# A minibinder for ribonuclease VapC from Lentisphaeria

Target sequence: MVTNGFLVDTDIIIRHLRGRQGSEIATKLITENLDEIKISVITVSELYAGVKGIAEETQLNKFLDVFEELPVDLEIAAKAGYFKNKWYSSHGSGLADCLIAATADHHKLTLVTGNFKHFPMLEDKLKVDE

Starting binder: SRRRRRRRRRFRRLTRRLKADRSRTFDELSEQDQEDAAFIAEAVLGPNVPPSEFGSEENSFNLLMANL

Predicted starting complex, target first:
């Protein structure tokens, strides 16, 4: 099957939103592919958990209003559990990463991340090195 | 929600139209498309662009087009 766009991982969005040196590739990927980007609700949770103050929250609210968020249903949850069972001992894949991976796999999305080693269960992924 | 999904589909369709026809000007857009383009530009480019560069909806649209 043909991929249906990009699932952008938490670290990539953080790099973009901080707007500092080392965010150029992440920013370019996001801006050039606006119409194909999706975000896991797990990433949404991680982003809000890291917000410090009203100004950051306001910017995050605006950013997230542009993009489709993808929920975790029972099928994705079960797949994430399977991924964690298989990969936790060898690669330290935590449940949040497994839920993100299961979301990408379920929707046939290319995962965009700076941390390939966290996603051994996925072949369809794009690394952002900055 | 259904309202949020419809708005996001509207944003996605607008983005695709603008990428497909890069000669389109701000004044050729509907009022809704003008507002949407400005919102998208500020929401996505704001982290990396000084606020003064978004001084009008047209300026915001021009910034978006330069980055699509």
């Amino acid at each position: 099957m043909v991929t249906n766009g990009f699932l952008v991982d938490t670290d990539i969005i953080i790099r973009h939103l901080r707007g500092r040196q080392g965010s150029e590739i992440a920013t370019k990927l996001i801006t050039e592919n606006l119409d194909e980007i999706k975000i896991s609700v797990i990433t949404v949770s991680e982003l809000y958990a890291g917000v410090k103050g009203i100004a950051e929250e306001t910017q995050l609210n605006k950013f997230l209003d542009v993009f489709e968020e993808l929920p975790v249903d029972l099928e994705i949850a079960a797949k994430a559990g399977y991924f964690k069972n298989k990969w936790y001992s060898s690669h330290g894949s935590g449940l949040a990463d497994c839920l993100i991976a299961a979301t990408a796999d379920h929707h046939k999305l290319t995962l965009v991340t700076g941390n390939f080693k966290h996603f051994p269960m996925l072949e369809d992924k794009l690394k952002v090195d900055e | 929600s259904r309202r949020r999904r419809r708005r996001r589909r509207r944003f996605r369709r607008l983005t695709r139209r603008l990428k497909a026809d890069r000669s389109r000007t701000f004044d050729e857009l509907s009022e809704q498309d003008q507002e949407d383009a400005a919102f998208i530009a500020e929401a996505v480019l704001g982290p990396n662009v000084p606020p003064s560069e978004f001084g009008s909806e047209e300026n915001s649209f021009n910034l978006l087009m330069a980055n699509l």

All structures and effects described here come from computer predictions of the binding interface, and none are measured.

## Binder helix 2 and the adjoining loop

The first mutant is P47N+N48S. In the starting binder, loop residue P47 rests on target L17 and Q59, while N48 hydrogen-bonds to target H16 and T27. The pair is computed to be unfavorable. N47 keeps the proline's contacts and adds a hydrogen bond to the L17 backbone, but S48 hardly reaches its partners. Serine is probably too short here, and losing proline may also loosen the loop.

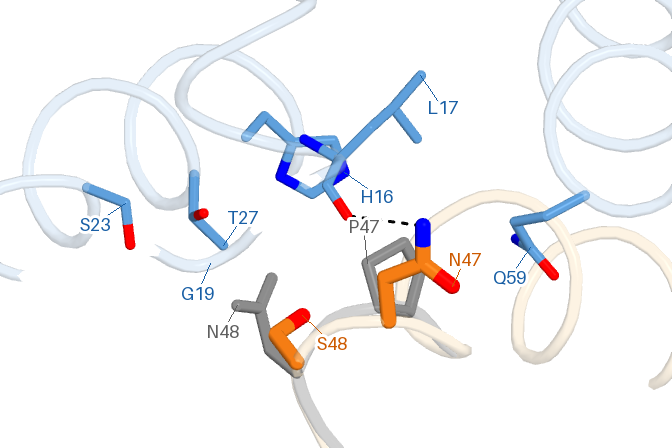
P47N+N48S beside target H16, L17, T27 and Q59, with old side chains in gray, new ones in orange and target residues in blue. Throughout, dashed lines are the polar contacts of just the one model drawn; the discussion ignores those that don't recur across predictions.

I40V+A43I+P47R alters the same loop and helix 2. Binder I40 only grazes target L34 and V66, while A43 lies against target K62 and hydrogen-bonds through its backbone to target Q59. The result is a large predicted loss, with no reliable placement of the binder. Larger side chains at 43 and 47 may crowd the interface, but there are no contacts to confirm this.

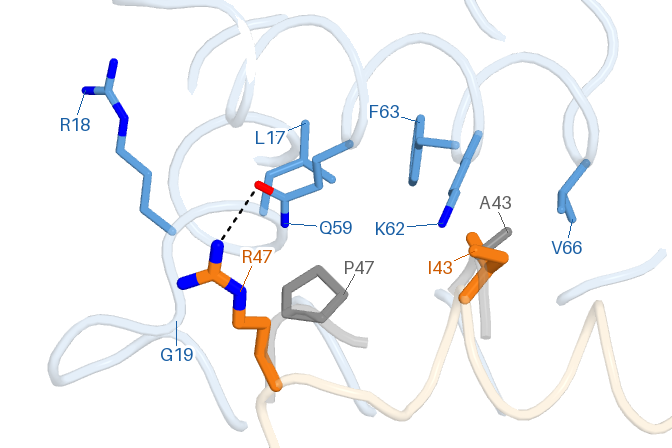
A43I and P47R with target L17, Q59, K62, F63 and V66.

R4Y+R7H+A43V pairs another substitution for A43 with changes in helix 1, where R4 skims target D65 and E69 and R7 forms a salt bridge with D65. It is predicted to diminish binding. Y4 scarcely meets D65, and H7 has no lasting contact. V43 packs against target K62, F63 and V66, but binder V44 loses V66 and P47 loses Q59. The missing salt bridge and the shifted packing are both plausible costs.

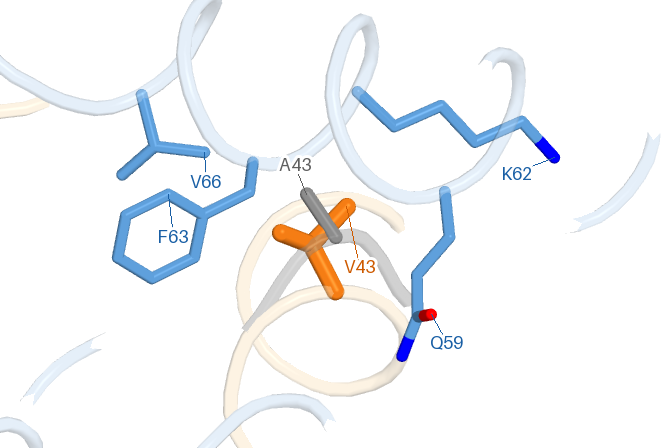
A43V with target Q59, K62, F63 and V66.

R7A+F39M replaces that same salt-bridging arginine and F39, whose ring lies on target D65 and V66. This gives a predicted loss. Neither new residue holds on to the target. Alanine cannot pair with a carboxylate, and flexible methionine may cover the surface less well than a flat ring.

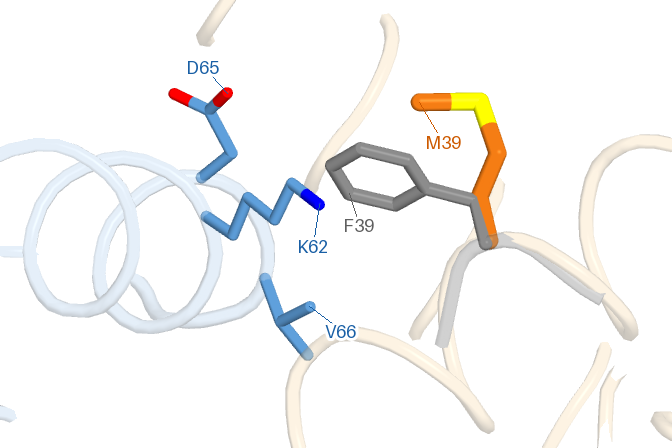
F39M with target K62, D65 and V66.

## Binder helix 1 and the target's acidic patches

R8F+R16K+A43K changes A43 and two well-connected arginines. R8 hydrogen-bonds to the backbone of target L64, D65 and F67, packs against F67 and pairs with E69. R16 meets target D35 through packing, a salt bridge and a backbone hydrogen bond. The mutant is computed to be strongly unfavorable, and its binding arrangement is uncertain. Phenylalanine cannot make R8's polar bonds, and lysine at 43 could be repelled by target K62, though neither effect is isolated.

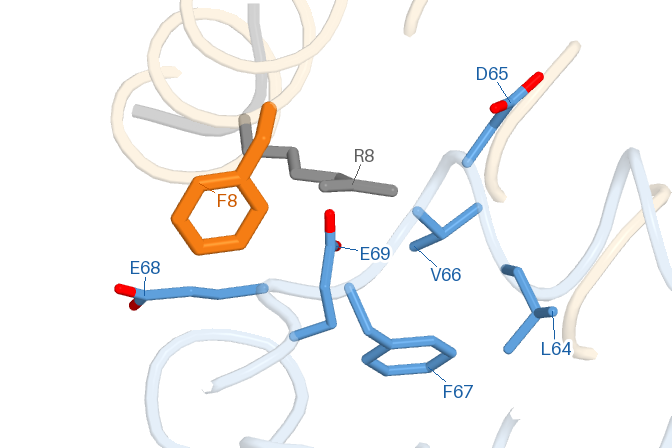
R8F with target residues L64 through E69.

R4H+E42R involves peripheral positions: R4 is only loosely near target D65 and E69, and E42 brushes target Q59. Predicted binding is essentially unchanged. Neither replacement makes a steady contact, so little seems to be at stake at either site in this design. Elsewhere, small packing gains accompany the loss of binder A43's hydrogen bond. The starting design remains the running best.

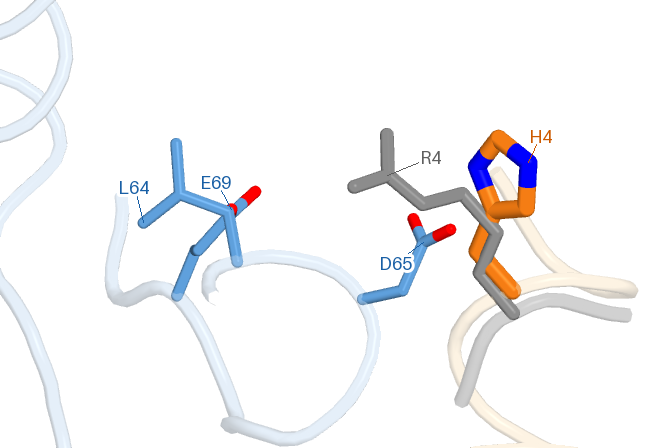
R4H with target L64, D65 and E69.

R8F+L64A again replaces the arginine bonded to the target backbone and E69, this time along with binder L64, a helix 3 residue just within reach of target L34. The combination is computed to be unfavorable. F8 lies on target F67 and E68 but makes no polar bonds, A64 is out of contact, and binder R12 loses its salt bridge to E68. Binder R4 gains one to target D65, which apparently cannot make up the difference.

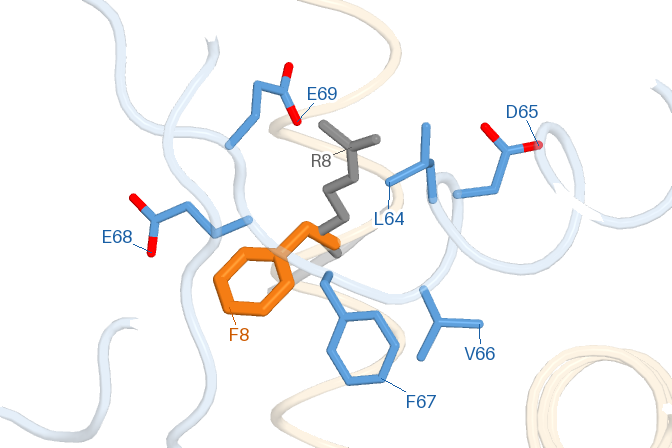
R8F beside target L64, D65, F67, E68 and E69.

F11R+A43D+L64A changes F11, which sits on target V66, together with A43 by target K62 and the marginal binder L64. A large loss is predicted, and the model finds no dependable bound arrangement. Placing charges near the hydrophobic V66 may be costly. An acid at 43 might seem a natural partner for K62, but it does not rescue this combination.

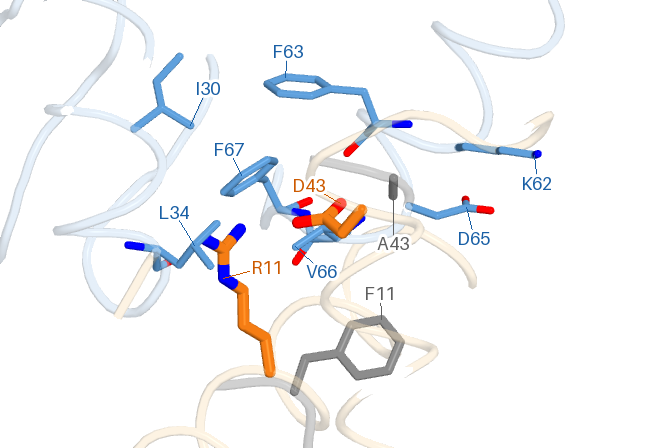
A43D and F11R, laid onto the earlier design's pose, with target L34, K62, F63, V66 and F67.

R4Y+R8L+L45H replaces the loosely placed R4, the extensively bonded R8, and L45, which grazes target T31. It is predicted to weaken binding. Y4 now hydrogen-bonds to target E69 and the F67 backbone, and H45 packs against T31. L8, however, only rests on target F67 and E68, and binder N48 loses its bond to target T27. As with phenylalanine, a nonpolar residue at 8 seems a poor exchange for a charged hydrogen-bond donor.

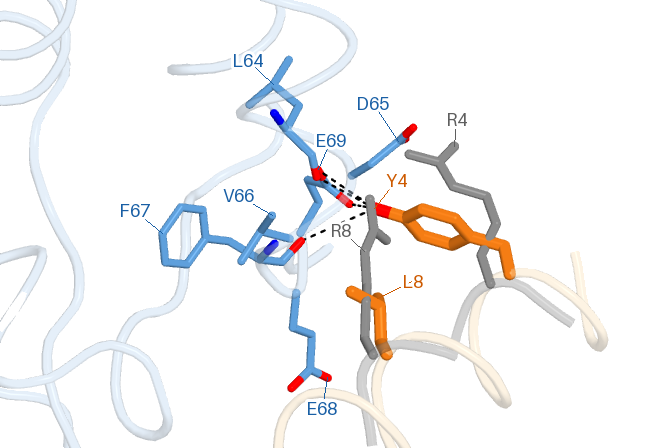
R8L and R4Y with target residues L64 through E69.

## Around target H16, L34 and D35

In T15V+N48H, the outgoing threonine packs against target D35, and the outgoing asparagine hydrogen-bonds to target H16 and T27. This mutant is predicted to boost binding and becomes the running best. V15 reaches target L34 as well as D35. H48 keeps the asparagine's hydrogen bonds, adds one to the H16 backbone and packs against target G19 and T27, although binder A43 loses its bond to target Q59.

Valine has threonine's shape without the hydroxyl, which should suit a leucine neighbor. Histidine offers polar atoms on a broad ring, with the reach that serine lacked. Either mutation, or both, could account for the gain.

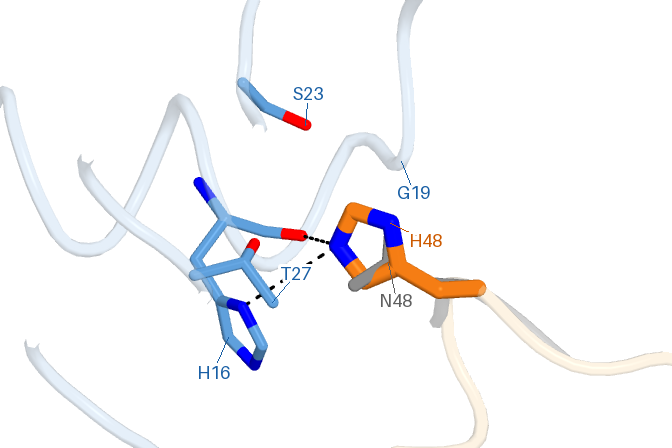
N48H with target H16, G19, S23 and T27.

F11I+R16A+L68Y builds on that design. F11 rests on target V66, R16 is bonded to target D35, and the terminal L68 lies against target L34. The outcome is a predicted gain, and all three mutations are carried into the running best. Y68 packs against target E32 and L34 and hydrogen-bonds to D35, while I11 only skims target D65 and V66 and A16 has no steady contact. Binder R4 also gains a salt bridge to D65, as R8 gives up some of its contacts.

Tyrosine is a plausible contributor, since its ring can cover the leucine while its hydroxyl reaches the aspartate. Its effect is not isolated, but R16's salt bridge appears dispensable in this setting.

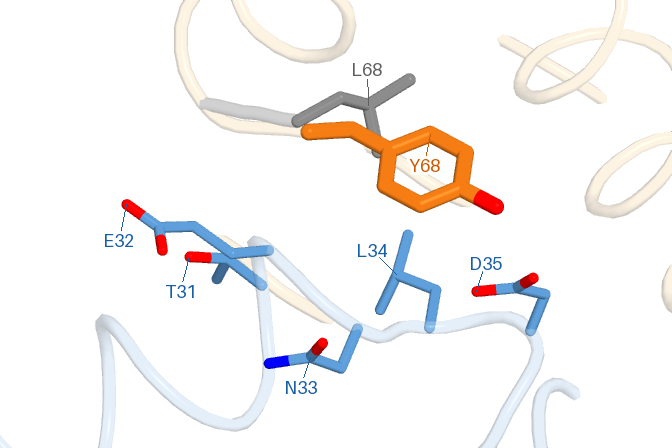
L68Y with target T31, E32, N33, L34 and D35.

## The hydrophobic patch and its rim

I11V+R12K+V44K changes the lightly engaged I11, R12 on target E68, and V44. That valine nestles among target T31, L34, V66 and F67, with its backbone hydrogen-bonded to target H16. The mutant is predicted to diminish binding sharply and cannot be placed with confidence. V44K is the main suspect, because it would push a long, charged side chain into a mostly hydrophobic site, though the other mutations may contribute.

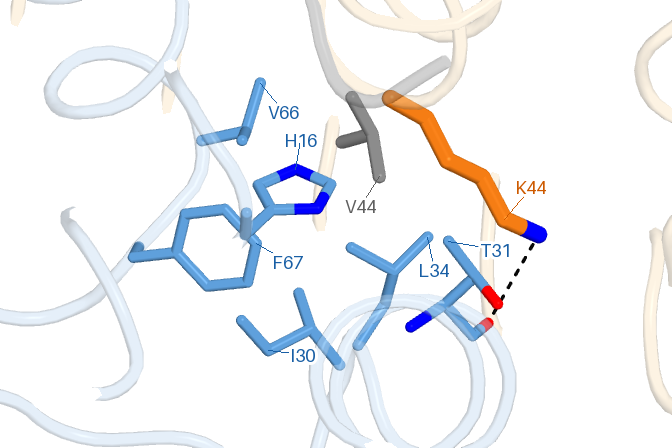
V44K with target H16, I30, T31, L34, V66 and F67.

R8K+F39Y makes two conservative swaps. In the running best, R8 bonds to the backbone of target L64 and F67 and pairs with D65 and E69, while F39 lies on target K62 and D65. The pair is computed to be about neutral and is not kept. K8 retains the backbone bonds and the E69 salt bridge but gives up the one to D65. Y39 preserves the ring's packing and hydrogen-bonds to D65. A positive donor at 8 and an aromatic at 39 may be what matters most.

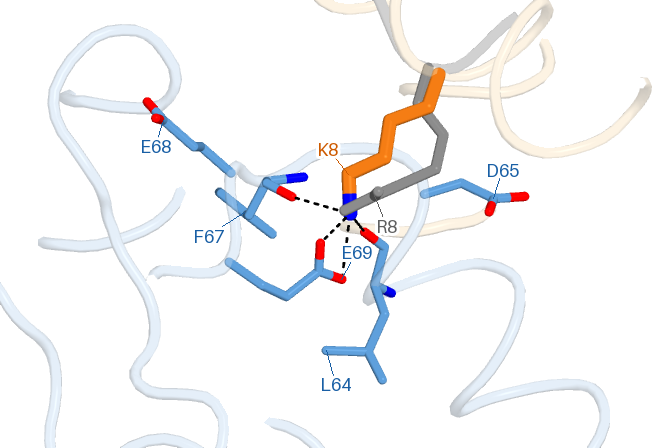
R8K with target L64, D65, F67, E68 and E69.

R12K+A43G shortens R12, which leans on target E68, and removes the methyl group that A43 sets against target K62. The predicted loss is large. K12 moves to target D35 and comes close to the like charge of target K38. G43 makes a backbone hydrogen bond to target Q59, but neither it nor binder F39 packs against K62 any longer, and binder R4 loses its salt bridge. Charge repulsion, lost packing and glycine's poor helix propensity could all play a part.

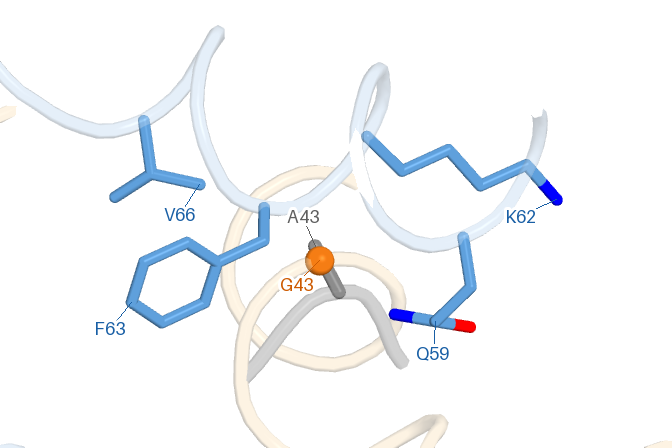
A43G with target Q59, K62, F63 and V66.

P47L+Y68K replaces the proline on target L17 and Q59 and the tyrosine spanning target E32, L34 and D35. It is computed to be highly unfavorable. L47 keeps the proline's partners, whereas K68 merely brushes E32. Binder V44 and L45 also lose target T31, and H48 stops packing against target T27. Losing the tyrosine ring probably matters, and a less rigid loop may explain the neighboring losses.

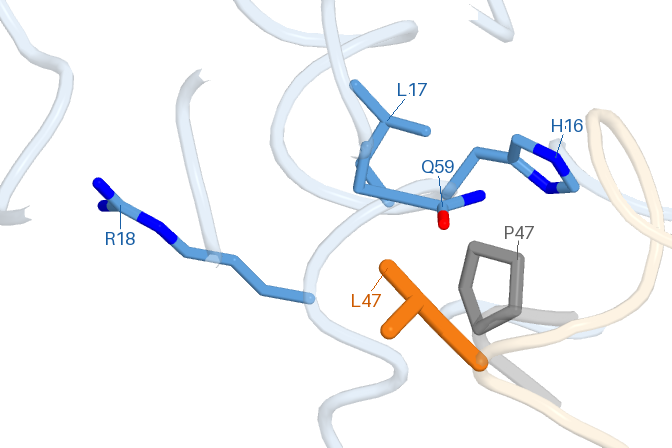
P47L with target H16, L17, R18 and Q59.

R12T+K19S+A43N changes R12 at target E68, A43 at target K62, and K19, which packs against target D35 and forms a salt bridge with it. The mutant brings a steep predicted loss. T12 scarcely reaches target V66, and S19 touches D35 without the charge pairing. N43 still meets K62, but binder P47 loses target Q59, and hydrogen bonds from R8 and H48 disappear. Removing positive charges facing acidic residues, perhaps with a shift around 43, is a likely cause.

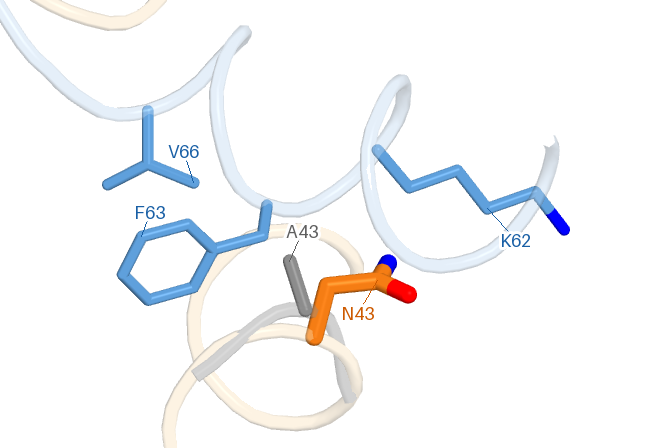
A43N with target K62, F63 and V66.

## What the target wants from a binder

The best design overall carries F11I+T15V+R16A+N48H+L68Y. It shows a large predicted gain over the start, and its interface is modelled with confidence.

Final binder: SRRRRRRRRRIRRLVARLKADRSRTFDELSEQDQEDAAFIAEAVLGPHVPPSEFGSEENSFNLLMANY

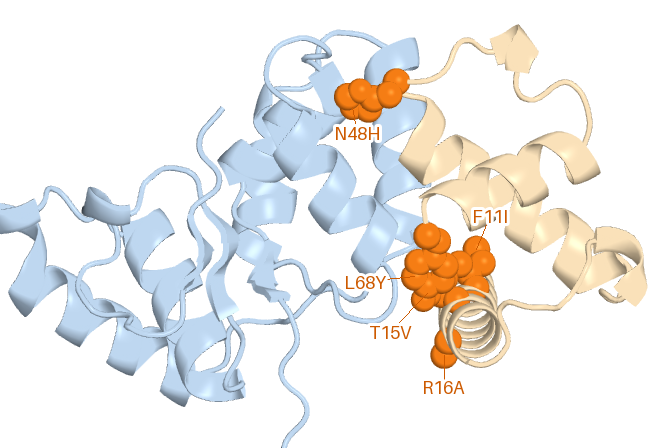
The final complex, with the target in pale blue, the binder in pale orange and side chains that differ from the start as orange spheres.

The predictions favor a hydrophobic center bordered by charge pairs and hydrogen bonds. Binder V44 fills the patch formed by target T31, L34, V66 and F67, with V15 also covering L34. Helix 1 supplies positive residues for the target's acids: R4 and R7 for D65, R12 beside E68, and K19 for D35. Position 8 suits arginine, or possibly lysine, able to reach both target E69 and the nearby backbone.

At the edges, the predictions favor rings: an aromatic at 39 over target K62 and D65, proline at 47 against target L17 and Q59, histidine at 48 by target H16 and T27, and tyrosine at 68 by target L34 and D35.

Changes to avoid include a charge at 44, nonpolar residues at 8, a short side chain at 48, and losing the arginine at 7 or 12. Alanine looks safest at 43, since every mutant replacing it is computed to be unfavorable. Because the mutations all come in combination, each of these single-position preferences is an inference.